# Side-chain changes in a minibinder against the thioesterase YbgC

A lysine that hydrogen-bonds to the backbone at the end of the binder's helix marks this site on YbgC, an acyl-CoA thioester hydrolase from the PVC group. Around it lie valine-bearing strands and a loop containing glutamine and arginine. The binder has 69 residues. All structures and effects on binding described here come from computation, not experiment.

Target sequence: MSETPLASCKTVIRVRYCETDAMSYLHHANFFNYFEIGRTELFRQQGGNYRTMEERGFFLVVVHIECDYKSPGRYDDELTLETRLARQTPAKLEHEYTVMRGETLIAKGKSTLACVDRTGQVQRLTDEILFGDRLSKSRV

Starting binder: MRYHAEIIRYRDGEPTVSEREISLQQLFELLFEPDVDVGKTPDGDSALTIPEDPDNPGRFTVWILRRLQ

Computed backbone of the complex, before any changes:
């Protein structure tokens, strides 16, 4: 069920000792941190920047995030995280994540993000909110 | 985090209007709806539109939200 995503990127992650338990298995909570790394890099590759967006008063917040664990990761594994922007609507961004060690599927995940302003008001996702005025070339 | 919600339900007659306070979790549940749309009222409040029936676009609910605190 691989659909063409709106955008995607791959991130290489080396599992660090501090991310593992006493049996050298990658602790499950770290996958959400990996997903955040992935969607942050994907947004940057699309020409965005979360810090700049936040300076303009707009914040992406996680509405839902999930992870399905298929095989364990281990200290010193080299993982490939694929992050895909699967859907964008005026209300939300939906990302999908696939973590591989070589050809072995380690984990899959999904997240849903919405935009709020500094007052907590929900905002419509537009190119101006996501990327600012750099995409606009209008003259008065 | 609490929001005042004016809820307008559009059905086959006059819309019904109700009001209540909702939590941030309830707001996230609205945002998780597959086909939710976000707009603004003339007063600048956020308006979430949730279709009630994918085969009948005239049936939907609008949640007008104003943050309380």
């Amino acid at each position: 069920m691989s659909e063409t995503p709106l955008a995607s990127c791959k991130t290489v992650i080396r599992v660090r000792y501090c991310e593992t338990d006493a049996m050298s298995y990658l602790h499950h909570a770290n996958f959400f941190n990996y997903f955040e790394i992935g969607r942050t890099e994907l947004f940057r590759q699309q020409g965005g920047n979360y810090r700049t967006m936040e300076e303009r008063g707009f914040f992406l917040v996680v509405v839902h995030i999930e992870c399905d664990y298929k095989s364990p990761g281990r200290y010193d594994d080299e993982l490939t995280l694929e992050t895909r922007l699967a859907r964008q609507t005026p209300a939300k961004l939906e990302h999908e994540y696939t973590v591989m060690r070589g050809e072995t599927l380690i984990a899959k995940g999904k997240s849903t993000l919405a935009c709020v302003d500094r007052t907590g008001q929900v905002q419509r996702l537009t190119d101006e909110i996501l990327f600012g005025d750099r995409l606009s070339k209008s003259r008065v | 985090m609490r929001y005042h919600a004016e809820i307008i339900r559009y059905r086959d007659g006059e819309p019904t209007v109700s009001e209540r306070e909702i939590s941030l979790q309830q707001l996230f549940e609205l945002l998780f709806e597959p086909d939710v749309d976000v707009g603004k009222t003339p007063d600048g409040d956020s308006a979430l539109t949730i279709p009630e029936d994918p085969d009948n676009p005239g049936r939907f609910t609008v949640w007008i939200l104003r943050r309380l605190q």

That lysine is target Lys92. In the starting model, binder Phe28 and Phe32 rest on the target's strands, while binder Asp35 and Asp37 pair with target Arg87 and Arg124, respectively. Each trial alters the template, meaning the best design so far.

## 1. Asp37 to Tyr

Following the change of Asp37 to Tyr, the binder is predicted to bind less tightly. The aspartate, on strand 3, forms a salt bridge with target Arg124, which neutral tyrosine cannot do. That loss is a plausible cause, although the variant cannot be placed reliably.

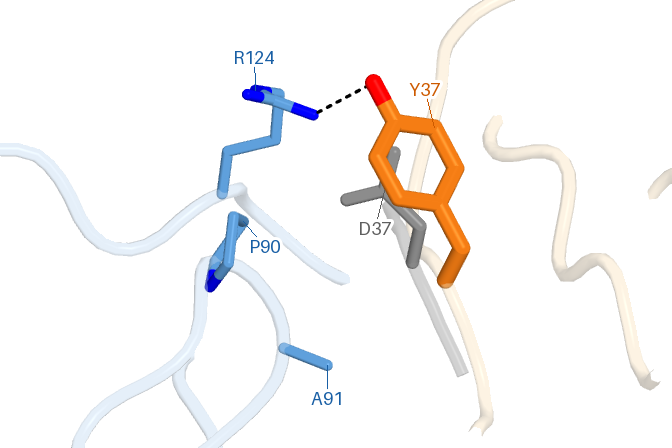
Asp37 to Tyr, with the old side chain in gray, the new in orange, and target Pro90, Ala91 and Arg124 in blue. Only one of the repeated predictions is pictured each time, with dashes for its possible hydrogen bonds; the description keeps to bonds found in a majority of the models.

## 2. Ser46 to Gln

If Ser46 is changed to Gln, binding is expected to be poorer. From strand 4, the serine hydrogen-bonds to target Gln121 and the backbone of target Val122. Glutamine may be too long for this close approach, but its position is uncertain.

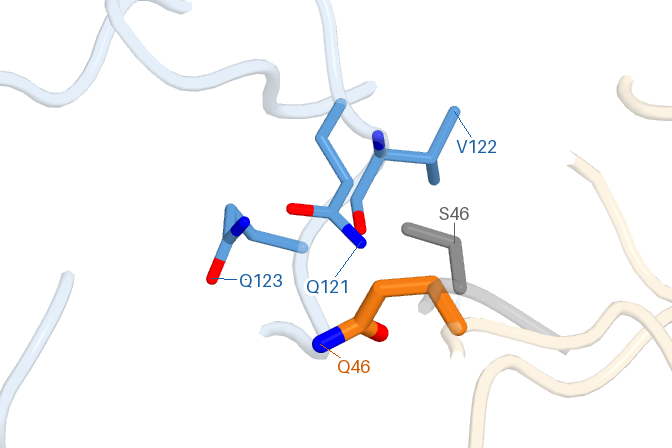
Ser46 to Gln beside target Gln121, Val122 and Gln123.

## 3. Phe32 to His

Computed binding for Phe32 to His is essentially unaltered. Histidine keeps this helix position against target His64 and Thr112 and retains the backbone hydrogen bond to Lys92, but loses contact with Val63. A smaller, more polar ring apparently suffices. The template keeps phenylalanine.

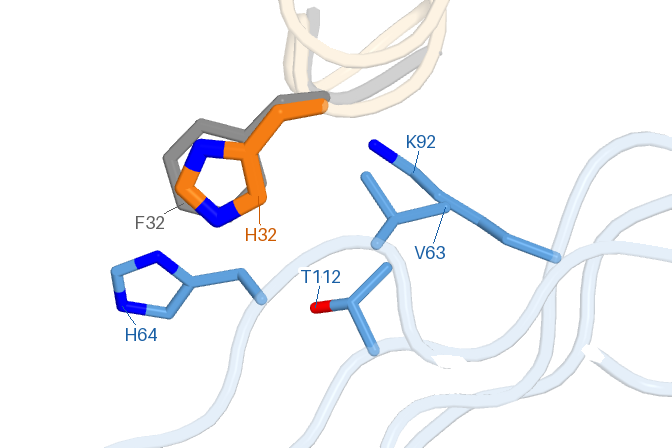
Phe32 to His with target Val63, His64, Lys92 and Thr112.

## 4. Val36 to Met

Changing Val36 to Met should make predicted binding much weaker. This loop valine only grazes target Ala91 and Lys92, and the variant has no dependable binding geometry. The loop may lack room for a long side chain.

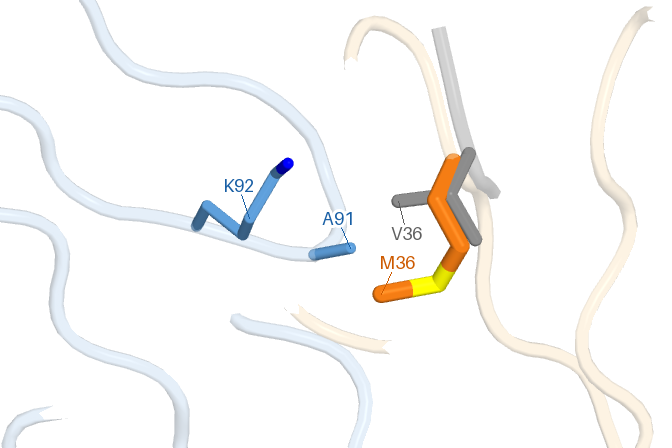
Val36 to Met near target Ala91 and Lys92.

## 5. Leu65 to Asp

In the model, the Leu65 to Asp variant performs far worse than the template. The leucine, on strand 5, makes no consistent target contact and the variant's placement is unresolved, so contacts do not explain the result. A charge here might disturb the binder's own fold.

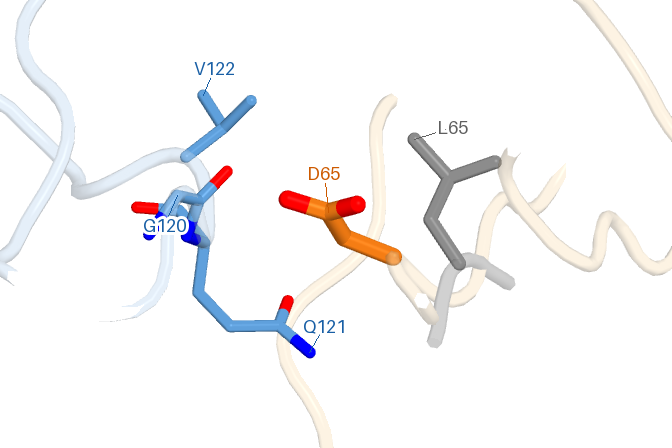
Leu65 to Asp, overlaid on the earlier design's pose, with target Gly120, Gln121 and Val122.

## 6. Phe28 to Ile

With Phe28 changed to Ile, the binder is predicted to bind far less tightly. The ring extends from the helix to cover target Val61 and Val63. Shorter, β-branched isoleucine may fail to reach this nonpolar patch, and no reliable complex emerges.

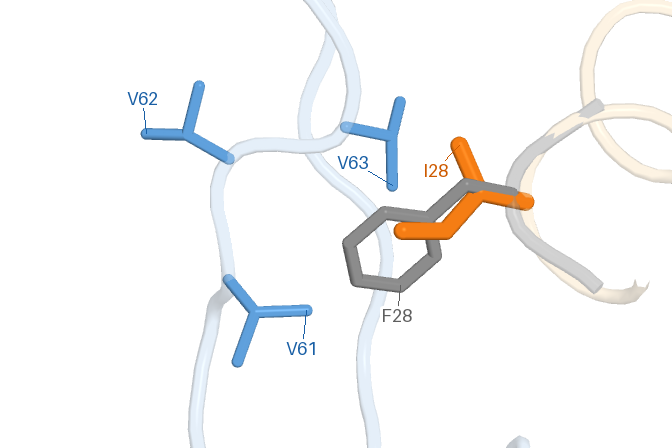
Phe28 to Ile with target Val61, Val62 and Val63.

## 7. Leu48 to Glu

If Leu48 is changed to Glu, binding is expected to be much poorer. The leucine, on strand 4, lightly brushes target Val122, whereas the variant finds no convincing orientation. A carboxylate is probably costly in what may be a sheltered, nonpolar position.

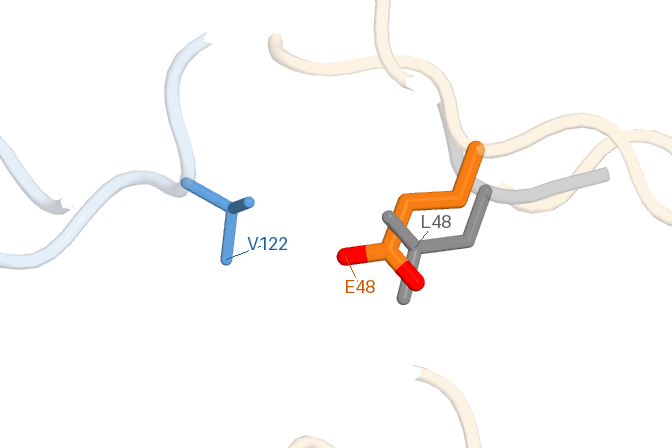
Leu48 to Glu beside target Val122.

## 8. Leu48 to Trp

Computation for Leu48 to Trp gives much weaker binding. Leucine's marginal contact with target Val122 again gives way to an uncertain complex. Hydrophobicity alone seems insufficient, and the bulky indole may crowd its neighbors. The starting design remains the template.

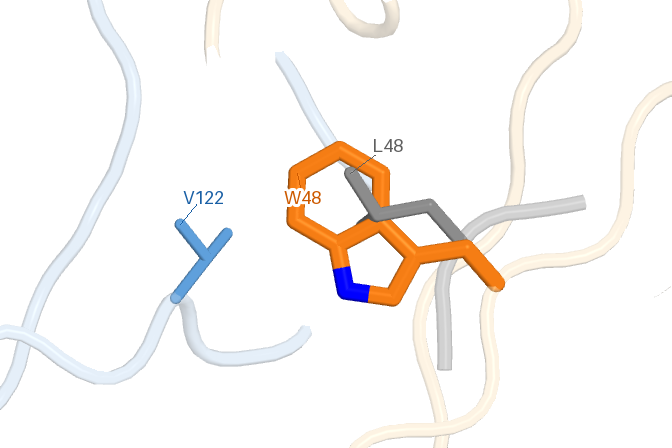
Leu48 to Trp beside target Val122.

## 9. Pro34 to Asn

Changing Pro34 to Asn should make predicted binding much tighter. The backbone hydrogen bond of this loop position moves from target Arg87 to Lys92. Binder Asp37 now meets target Pro90, Leu48 presses against Val122, and Ser46 adds a backbone hydrogen bond to Gln121. In exchange, binder Leu31 leaves target Val63 and Val122, and binder Glu33 loses its backbone bond to Lys92.

Removing proline's ring frees the backbone and restores an amide hydrogen, which may let the interface settle differently. This variant becomes the template.

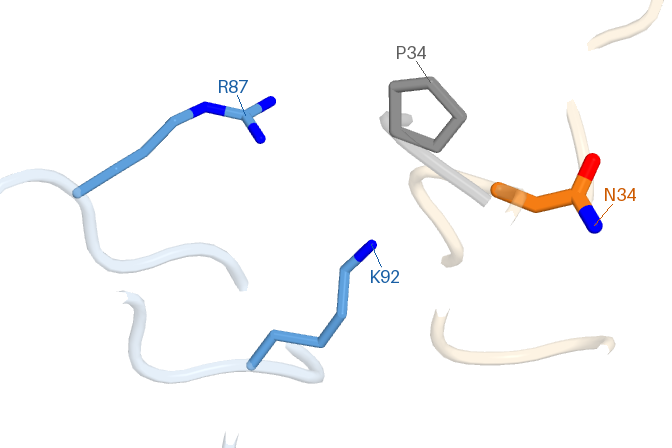
Pro34 to Asn with target Arg87 and Lys92.

## 10. Ser46 to Gln

On the Asn34 background, the Ser46 to Gln variant is computed to perform worse than the template. Glutamine lies against target Gln121 and Val122 and keeps the bond to the Val122 backbone, but loses serine's hydrogen bonds to Gln121. Binder Leu48 also loses its packing with Val122, and binder Leu65 its backbone bond to Gln121. The longer side chain may push the binder's sheet away from this loop, consistent with trial 2.

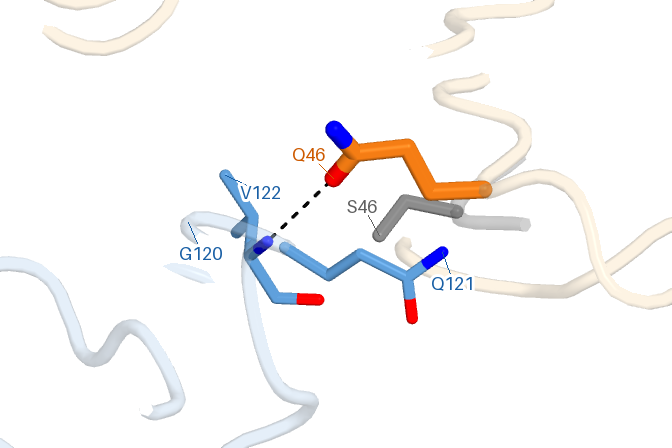
Ser46 to Gln with target Gly120, Gln121 and Val122.

## 11. Arg67 to Pro

Following the change of Arg67 to Pro, the binder is predicted to bind more tightly. On strand 5, arginine's hydrogen bond to the backbone of target Thr119 gives way to packing against Thr119 and Gln121. Binder Ser46 trades its backbone bond to Gln121 for packing, while binder Asp37 and Val38 lose contact with target Pro90 and Gln123, respectively. A compact, rigid ring may fit this loop at less cost than a flexible arginine. The change is carried forward.

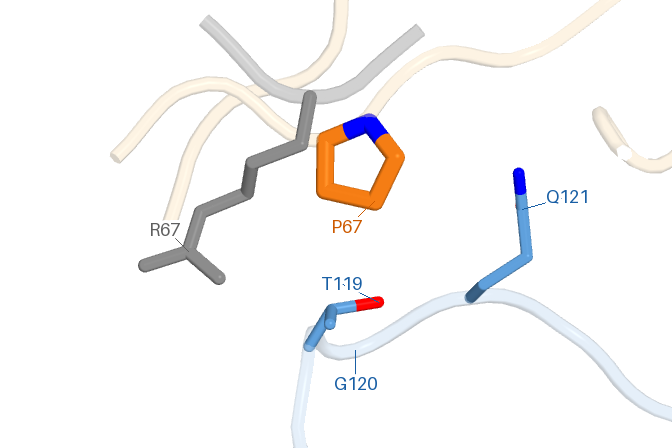
Arg67 to Pro with target Thr119, Gly120 and Gln121.

## 12. Val36 to Pro

If Val36 is changed to Pro, binding is expected to be better. Valine only skims target Pro90 and Ala91, whereas proline sits against Ala91. Proline may steady the binder's loop while staying compact, unlike the methionine tried earlier. It joins the template.

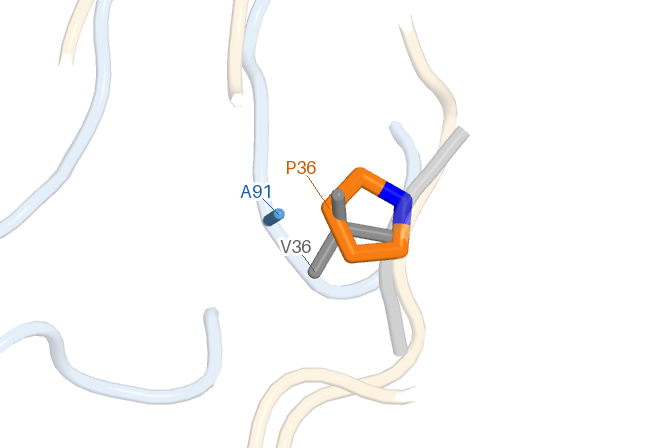
Val36 to Pro beside target Ala91.

## 13. Leu48 to Phe

Computed binding for Leu48 to Phe is weaker. The ring makes fuller contact with target Val122 than leucine does, but binder Leu27 loses its own contact with that valine. As suspected for tryptophan, extra bulk may disrupt neighboring packing.

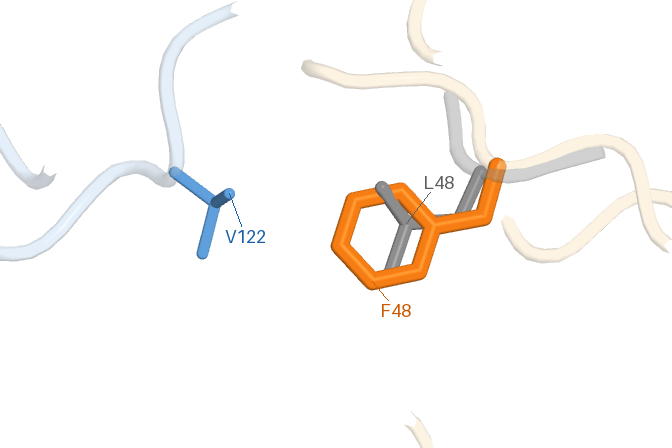
Leu48 to Phe beside target Val122.

## 14. Leu65 to Met

Changing Leu65 to Met should leave predicted binding about the same. Both residues hydrogen-bond to target Gln121 through their backbone. Binder Val38 gains contact with target Val122, binder Asp45 bonds to Gln121, and Ser46 swaps packing for a backbone bond there, without net benefit. Given the aspartate result, nonpolar character seems to matter more than exact shape. Leucine stays.

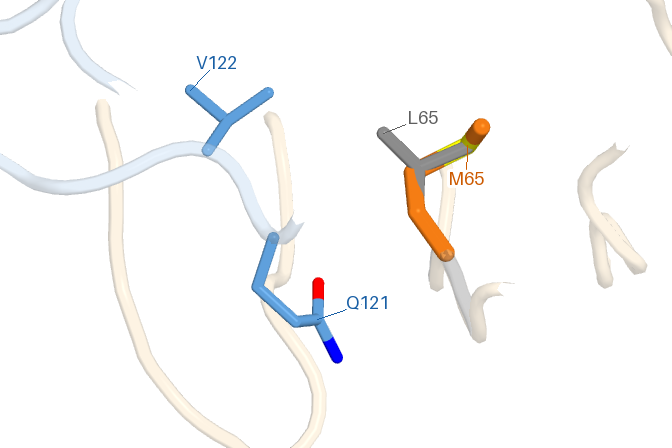
Leu65 to Met with target Gln121 and Val122.

## 15. Asn34 to Ser

In the model, the Asn34 to Ser variant performs on par with the template. Serine preserves the backbone hydrogen bond to target Lys92, and binder Asp37 regains contact with target Pro90. This suggests that the gain in trial 9 owes more to removing proline than to asparagine's side chain. Asparagine is retained.

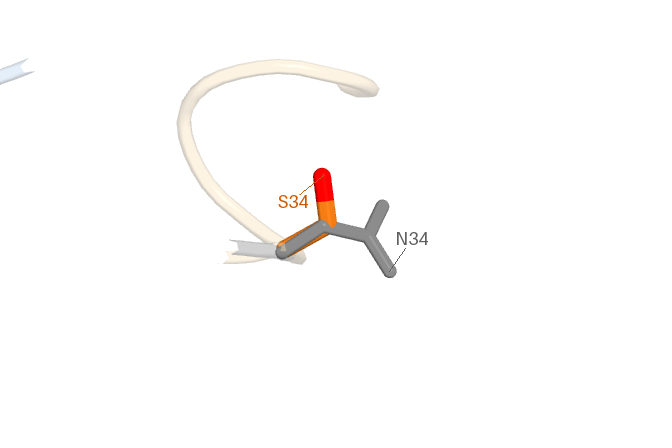
Asn34 to Ser, with no target residue near enough to draw.

## 16. Asp45 to Asn

With Asp45 changed to Asn, the binder is predicted to bind about as tightly as the template. On strand 4, a glancing contact with target Gln121 becomes a hydrogen bond, and binder Ser46 shifts from packing to backbone bonding with the same glutamine. The new bonds may merely replace bonds to water. The change is not adopted.

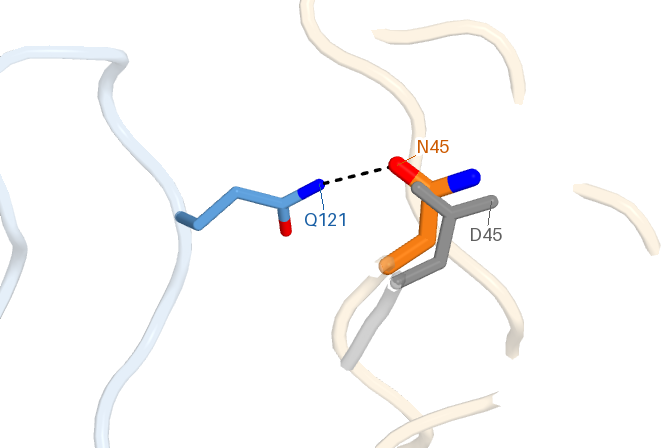
Asp45 to Asn beside target Gln121.

## 17. Leu48 to Asn

If Leu48 is changed to Asn, binding is expected to be poorer. Both residues scarcely reach target Val122, yet binder Ser46 loses its packing with target Gln121 and its bond to the Val122 backbone. Together with the other replacements here, this suggests that a medium-sized nonpolar side chain holds strand 4 in position.

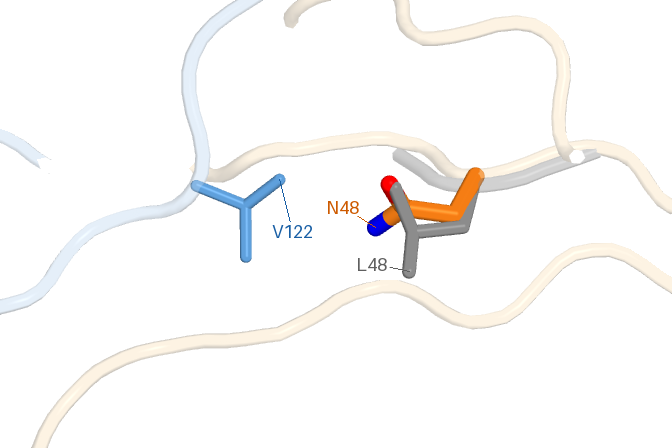
Leu48 to Asn beside target Val122.

## The resulting design

The best design combines Pro34 to Asn, Val36 to Pro and Arg67 to Pro. Its interface is modelled with confidence, and its predicted binding is far better than that of the starting binder.

Final binder: MRYHAEIIRYRDGEPTVSEREISLQQLFELLFENDPDVGKTPDGDSALTIPEDPDNPGRFTVWILRPLQ

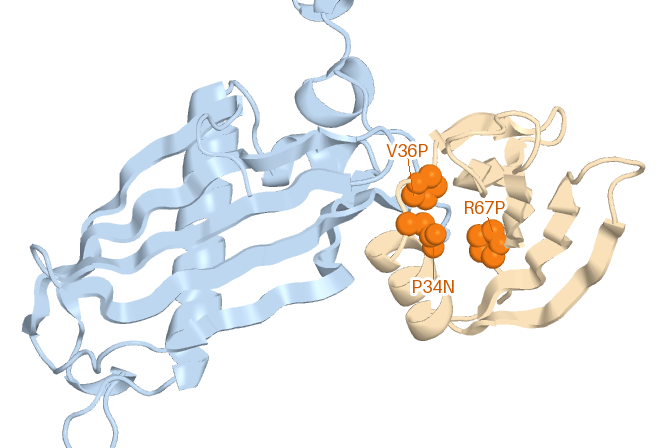
The final complex, with the target in pale blue, the binder in pale orange and the side chains that differ from the start as orange spheres.

## What the target wants from a binder

The predictions favor rings against the target's strands: binder Phe28 over Val61 and Val63, and phenylalanine or histidine at binder position 32 against His64 and Thr112. Target Lys92 engages the backbone of binder residues 31, 32 and 34, with asparagine or serine preferred to proline at 34. Acidic binder residues meet the target's positive charges, Asp37 at Arg124 and Asp35 at Arg87 and Lys92, although Asp35 is untested and also lies near the like-charged target Glu94.

Compact residues suit the target's loops: binder Pro36 against Ala91, Pro67 against Thr119 and Gln121, and Ser46 against Gln121 and Val122. Behind these contacts, the predictions favor leucine at binder position 48 and leucine or methionine at 65. They disfavor isoleucine at 28, tyrosine at 37, long side chains at 36 and 46, negative charge at 48 and 65, and polar or aromatic replacements at 48.